The target was an HTH cro/C1-type domain-containing protein from Pseudomonadota.

Target sequence: MSSHQALVTPSQLGLILQATRKTHSLSQAALAKRIGLSQSRVSQLEQHAEELSVGQLLAWCAALDLQLAIGTRDGSADAQRFTEW

Starting antibody Fv, with heavy (HC) and light (LC) chains each numbered sequentially: VH: EVQLVQSGAEVKKPGASVKVSCKASGYTSNIYVMHWVRQAPGQGLEWIGGILNFIGLPKYRQKFQGRVTMTADTSTSTVYMELSSLRSEDTAVYYCARVEFYKTSSGNALVIDVWGQGTLVTVSS VL: DVQVTQSPSSLSASVGDRVTITCRSSQSLLDDNGKNELSWYLHKPGKAPQLLIYEASNRASGVPDRFSGSGSGTDFTLTISSLQPEDFATYYCMQDRYLPYTFGQGTKVEIK

A model of the two together, with the target as the first chain:
């Protein structure tokens, strides 16, 4: 399955990470151990995903069997404005 | 304003399959876990399984493993539950129920809050 | 599976009575953050279940003040401080700490 969903806000990311962890039957402590964080830090980052470093996010996604992808926006005015050549 | 609307009642024979739909409306978030719960006549509530719509990851109660399939169509905000090899014991009202995310001072609470109206499935010869 | 057992299985009460329903879990429902993953639902014939209490003690939006929840770990209580005619229903506790999620067997509250 190549179902990639667009993330819009850090709050949305936090909810996805929390819900996915629970679906895997993982406690915050168990996830924290896997990614080298404390349980309290995992709890905080689920609420404030804007504080995640890129390294933490990649480790978190790996632990939950998630793939992070980067792509261009489809037919976007922003893409048009950024492509001057 | 948020609601879950399920497909209509079904009458099936033993050995057949049933597919129940659950359409969400009025939500601003497109990320949720949908659970399915049933109640047979004269019995209590029984959890069947759930699915996280964003990644399409289902989890099923063991007794239904192999007979139940849950899928999500995010483009239509609809979740489906299909139960196969029906028996008379599968006669029940089937509910979908959506987990809501409540922000609290100590974290996000994951709460099963909104339920569909229920779908009666009758299995009889 | 985590067993969740309610008591009593049924009761009869008059309008204005204080009603207490208990829920006992075979395992602690306290999570890593000290939150109890237990909810209470009201279910009337022909209607969808309605959430009353989440995380053992938090009243859901729109639920009257007469409903309260208490307890922690394995022992939980739903209290209706002054029973109203619309409160006759079957009440369920549910745990969602461990898969599979499980409901209590239900407590039928009948109005005399």

Every statement about binding rests on a prediction, and the structures too were computed rather than measured.

## Mutant 1

HC Lys59Val + LC Asp32Pro replaced a lysine resting on target Thr23 and an aspartate that hydrogen-bonded to the backbone of target Gln28 and Ala29 and touched Gln39. Predicted binding with this pair worsened. The mutant could not be placed reliably, but proline has no side-chain acceptor for those bonds, which may have contributed.

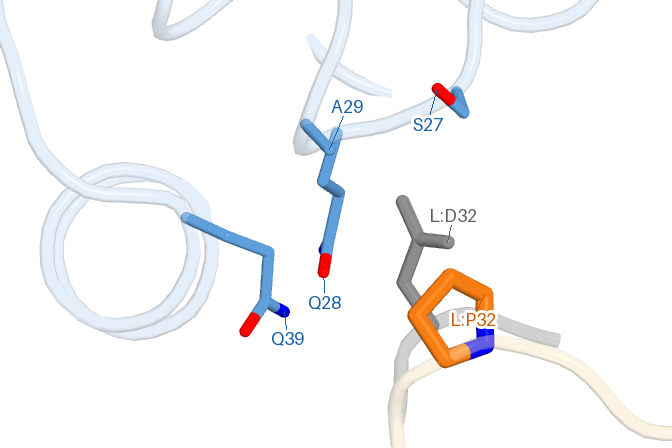
LC Asp32Pro laid onto the reference pose near target Gln28, Ala29 and Gln39, with the old side chain gray, the new one orange and target residues blue. The close-ups each come from a single predicted structure, whose polar contacts are dashed; a bond that most other predictions lack is treated as absent in the text.

## Mutant 2

HC Asn30Ser + HC Phe54Leu altered an asparagine grazing target Gln12 and a ring lying against target Gln5 and Ile16. Predicted affinity declined sharply from the reference. No dependable binding geometry emerged. Losing the broad aromatic surface was a plausible cause, though neither mutation was tested alone.

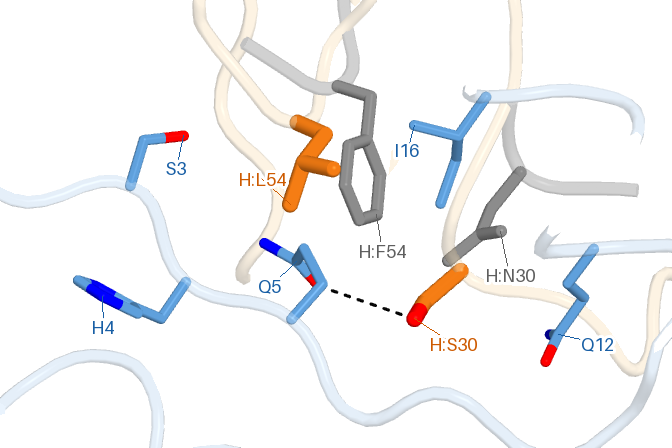
HC Asn30Ser + HC Phe54Leu near target Gln5, Gln12 and Ile16.

## Mutant 3

HC Ile55Val + LC Asn33Asp changed an isoleucine touching target Leu66 and an asparagine hydrogen-bonded to target Gln28, Gln39 and Ser43. Following these mutations, the modelled complex showed essentially unchanged binding, and the reference stayed. Valine still reached Leu66, and aspartate kept the bonds to Gln28 and Ser43, suggesting that the Gln39 bond was dispensable.

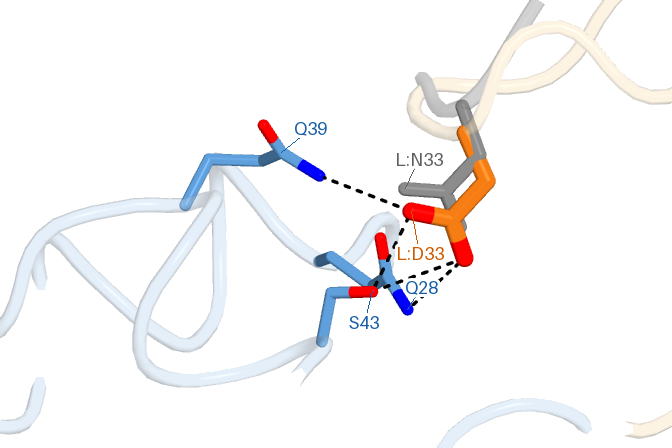
LC Asn33Asp near target Gln28, Gln39 and Ser43.

## Mutant 4

HC Ile31His + HC Gly107Leu replaced an isoleucine packed against target Gln12 and Ile16 and a glycine just reaching target Gln47. Computed binding with them worsened greatly, leaving no trustworthy pose. Polar histidine may have suited Ile16 poorly, although an effect of the leucine could not be excluded.

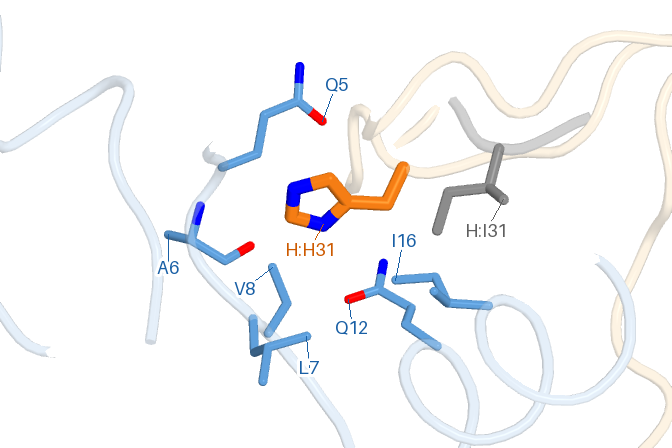
HC Ile31His near target Gln12 and Ile16.

## Mutant 5

HC Pro58Thr + HC Leu110Phe changed a proline without lasting target contact and a leucine lying on target Gln18 and Lys22. Predicted affinity improved, and this mutant became the reference.

HC Thr58 stayed off the target, while HC Phe110 covered target Leu15, Gln18 and Ala19. HC Ile31 also gained target Leu15, and HC Leu57 gained target Thr20 and His24, though LC Asn33 lost its bond to target Ser43. The larger ring probably fitted this helix face better, but removing the proline could also have let its loop settle.

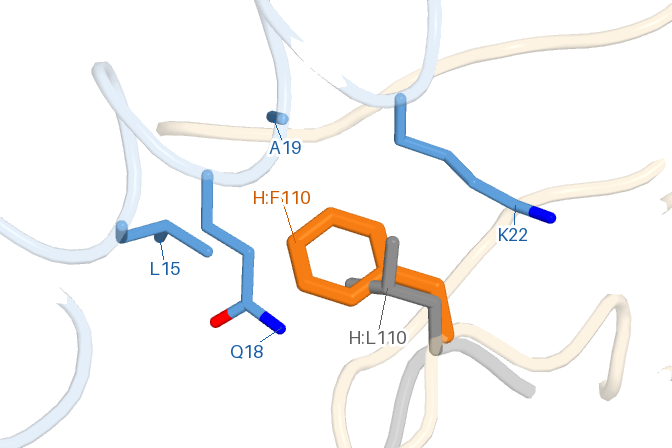
HC Leu110Phe near target Leu15, Gln18, Ala19 and Lys22.

## Mutant 6

HC Leu57Ser + HC Lys59Asn removed a leucine spanning target Thr20, Thr23 and His24 and a lysine that touched the latter two and hydrogen-bonded to His24. Following this change, the complex showed severely impaired predicted binding. Its geometry was uncertain, but short polar side chains were unlikely to cover the same stretch of helix.

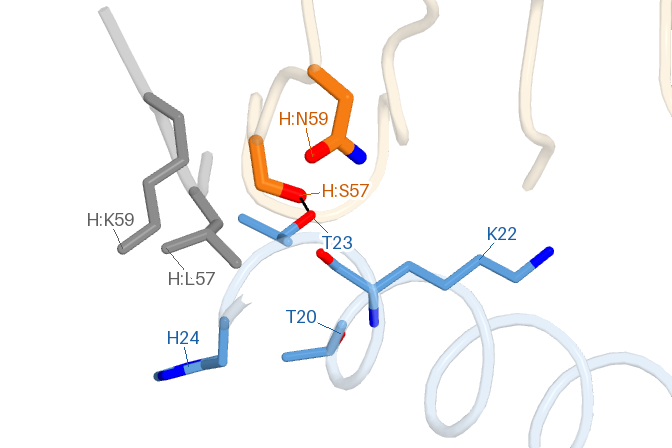
HC Leu57Ser + HC Lys59Asn near target Thr20, Thr23 and His24.

## Mutant 7

HC Leu52Ser + LC Arg97Trp replaced a leucine against target Ala19 and Thr20 and an arginine whose backbone bonded to target Ser25. Modelled binding with the pair worsened greatly, and the new contacts could not be assigned. Serine may have left a gap in the nonpolar packing, and the bulky tryptophan may have added to the cost.

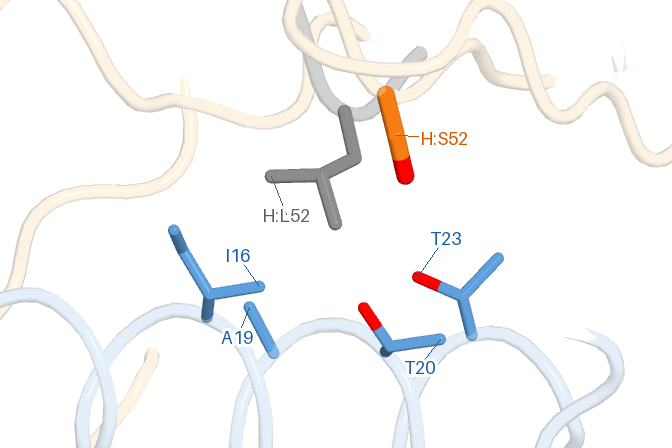
HC Leu52Ser near target Ala19 and Thr20.

## Mutant 8

HC Leu52Phe + HC Gly107Lys enlarged the same leucine on target Ala19 and Thr20 and the glycine skimming target Gln47. Predicted affinity showed no real departure from the reference, which was retained. Phenylalanine added target Ile16 and lysine lay against Gln47, amid gains and losses elsewhere. HC position 52 thus appeared to tolerate a larger hydrophobic residue.

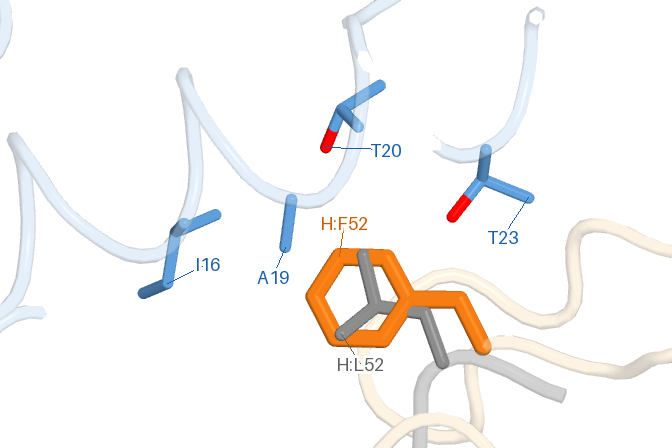
HC Leu52Phe near target Ile16, Ala19 and Thr20.

## Mutant 9

HC Glu100Arg + LC Leu99Met changed a glutamate with no persistent target contact and a leucine touching target Ser25. Following these mutations, the computed complex showed improved binding, and both were carried forward.

Methionine packed against target Thr23, while arginine found no stable partner. HC Phe54 gained a backbone bond to target Gln5 and contact with Ala6, and HC Asn108 gained a backbone bond to target Gln18, although HC Ile31 and Leu52 lost some packing. Methionine's flexibility or an indirect effect of the charge reversal could have helped.

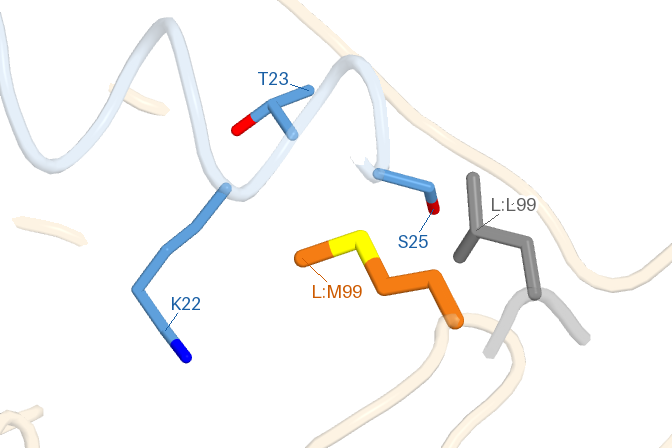
LC Leu99Met near target Thr23 and Ser25.

## Mutant 10

HC Phe110Met + LC Asp32Asn replaced the ring on target Leu15, Gln18 and Ala19 and the aspartate bonded to the backbone of target Gln28 and Ala29. Predicted binding with them worsened markedly. Methionine touched target Gln18, Ala19 and Lys22, while asparagine lost the backbone bonds and kept only its contact with target Gln39. A neutral amide probably held backbone NH groups less well than a carboxylate, and losing the ring may also have mattered.

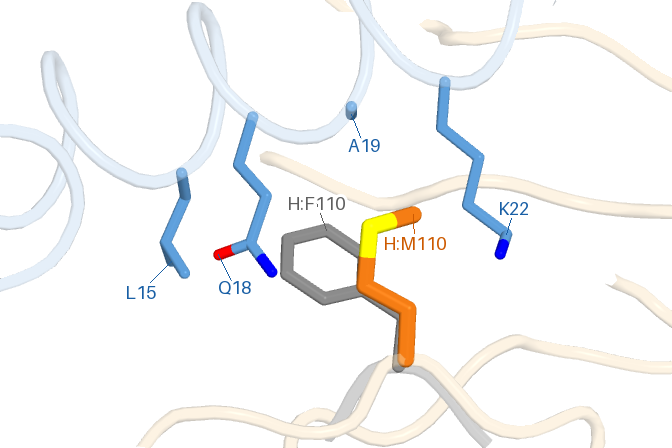
HC Phe110Met near target Leu15, Gln18, Ala19 and Lys22.

## Mutant 11

HC Ser106Arg + HC Asn108Thr altered a serine brushing target Gln47 and an asparagine that touched target Leu15 and hydrogen-bonded to Gln18. Computed affinity improved, making this the new reference.

Arginine made no lasting contact, but HC Thr108 and HC Lys103 both now bonded to Gln47. HC Phe54 lost target Ala6, and LC Asn33 lost its bond to target Gln39. Anchoring the loop on Gln47 may have outweighed the losses, with either mutation possibly responsible.

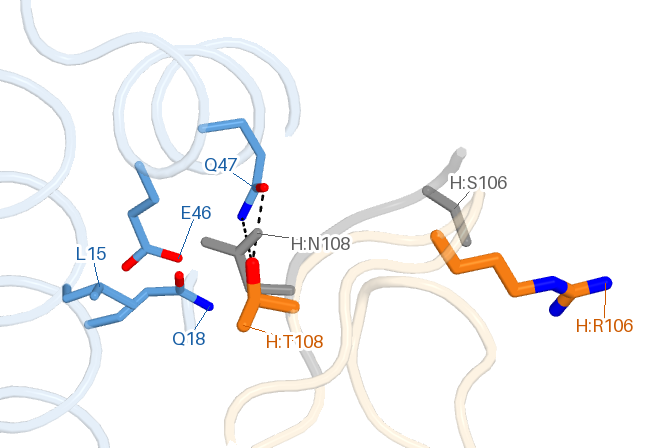
HC Ser106Arg + HC Asn108Thr near target Leu15, Gln18 and Gln47.

## Mutant 12

HC Ile31Asp + HC Thr108Gln changed the isoleucine on target Gln12 and Ile16 and the threonine bonded to target Gln47. Following this pair, the modelled complex showed greatly impaired binding and no reliable arrangement. Burying a charge beside Ile16 was probably costly, and the longer glutamine may have disturbed the Gln47 bond.

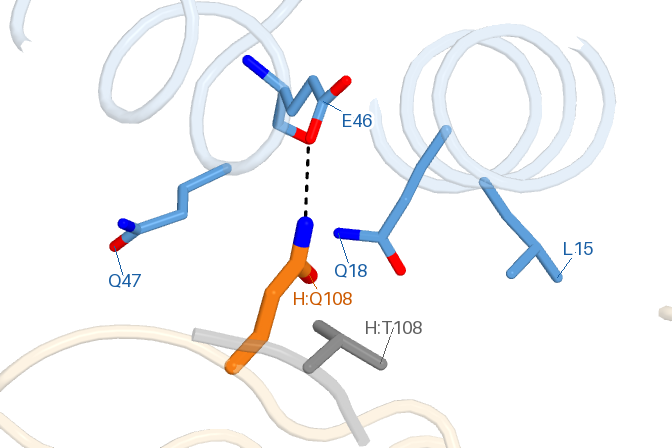
HC Thr108Gln near target Gln18 and Gln47.

## Mutant 13

HC Ile55Val + HC Gly56Ser altered an isoleucine by now only grazing target Thr20 and Leu66 and a glycine without regular contact. Predicted binding with them held, and neither was kept. Valine touched Leu66 and serine remained unengaged. Added packing by neighbouring residues perhaps offset the lost bond between HC Lys103 and target Gln47.

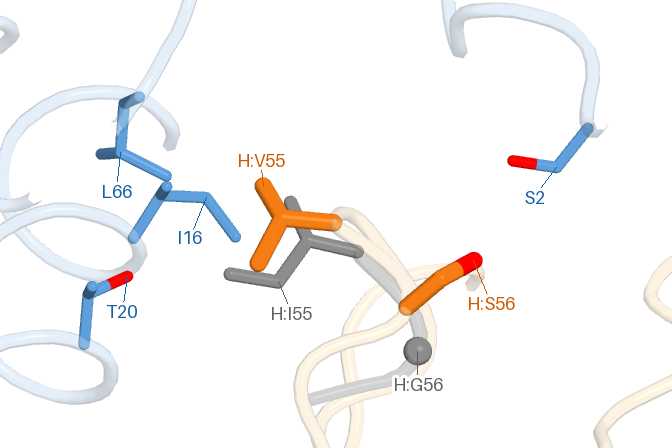
HC Ile55Val + HC Gly56Ser near target Thr20 and Leu66.

## Mutant 14

LC Asp32Tyr + LC Asp96Glu replaced the aspartate holding the backbone of target Gln28 and Ala29 and another whose own backbone bonded to target Lys22. Expected affinity declined steeply from the reference. Tyrosine touched only target Gln39, glutamate scarcely reached Lys22, and bonds from HC Lys103 to target Gln47 and LC Asn33 to target Ser43 disappeared. The result again suggested a need for aspartate at LC position 32, without isolating it.

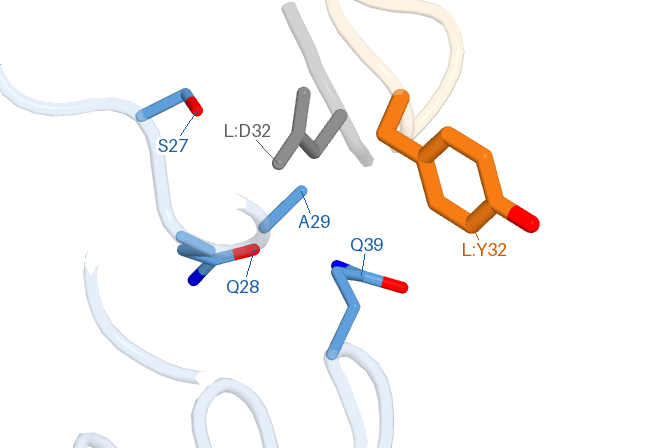
LC Asp32Tyr near target Gln28, Ala29 and Gln39.

## Mutant 15

HC Thr108Ser + LC Arg97Trp changed the threonine bonded to target Gln47 and an arginine now in marginal contact with target Lys22. Following these mutations, the complex showed impaired predicted binding. Serine bonded to target Gln18 instead, HC Lys103 also released Gln47, and tryptophan rested on target Ser27. Losing the Gln47 bonds was a plausible cause, but this tryptophan had also featured in mutant 7.

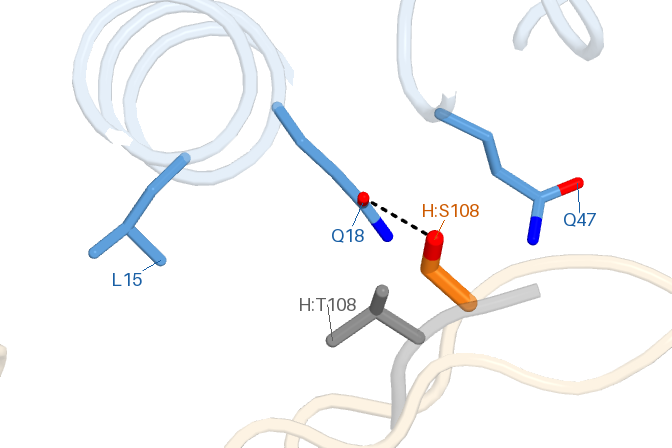
HC Thr108Ser near target Gln18 and Gln47.

## The best design and what the predictions favored

Mutant 11 was best overall, carrying HC Pro58Thr + HC Glu100Arg + HC Ser106Arg + HC Asn108Thr + HC Leu110Phe + LC Leu99Met. Its predicted binding was far better than that of the starting design, and its interface was modelled with moderate confidence.

Final sequence: VH: EVQLVQSGAEVKKPGASVKVSCKASGYTSNIYVMHWVRQAPGQGLEWIGGILNFIGLTKYRQKFQGRVTMTADTSTSTVYMELSSLRSEDTAVYYCARVRFYKTSRGTAFVIDVWGQGTLVTVSS VL: DVQVTQSPSSLSASVGDRVTITCRSSQSLLDDNGKNELSWYLHKPGKAPQLLIYEASNRASGVPDRFSGSGSGTDFTLTISSLQPEDFATYYCMQDRYMPYTFGQGTKVEIK

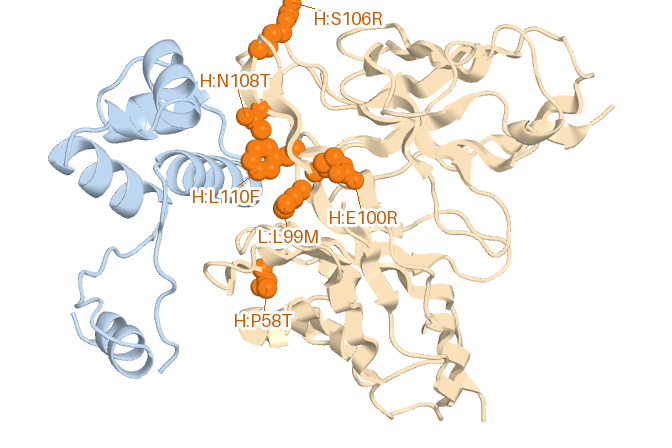
The final complex, with the target pale blue, the binder pale orange and side chains differing from the start as orange spheres.

Because mutations came in pairs, preferences at single positions remained inferences. Along the target helix from Gln12 to His24, the predictions favored substantial nonpolar side chains: HC Ile31, Leu57 and the untested Phe101, leucine or phenylalanine at HC 52, aromatic rings at HC 54 and 110, and LC Met99. HC 55 accepted either isoleucine or valine.

Around that patch they favored well-placed polar groups: LC Asp32 on the backbone of target Gln28 and Ala29, asparagine or aspartate at LC 33, and HC Thr108 with HC Lys103 on target Gln47. Target Lys22 was held by a salt bridge from LC Glu37, which was never varied, and by the backbone of LC Asp96. The predictions disfavored designs that put polar or charged residues at HC 31, 52 or 57, removed the ring at HC 54 or 110, or gave up LC Asp32.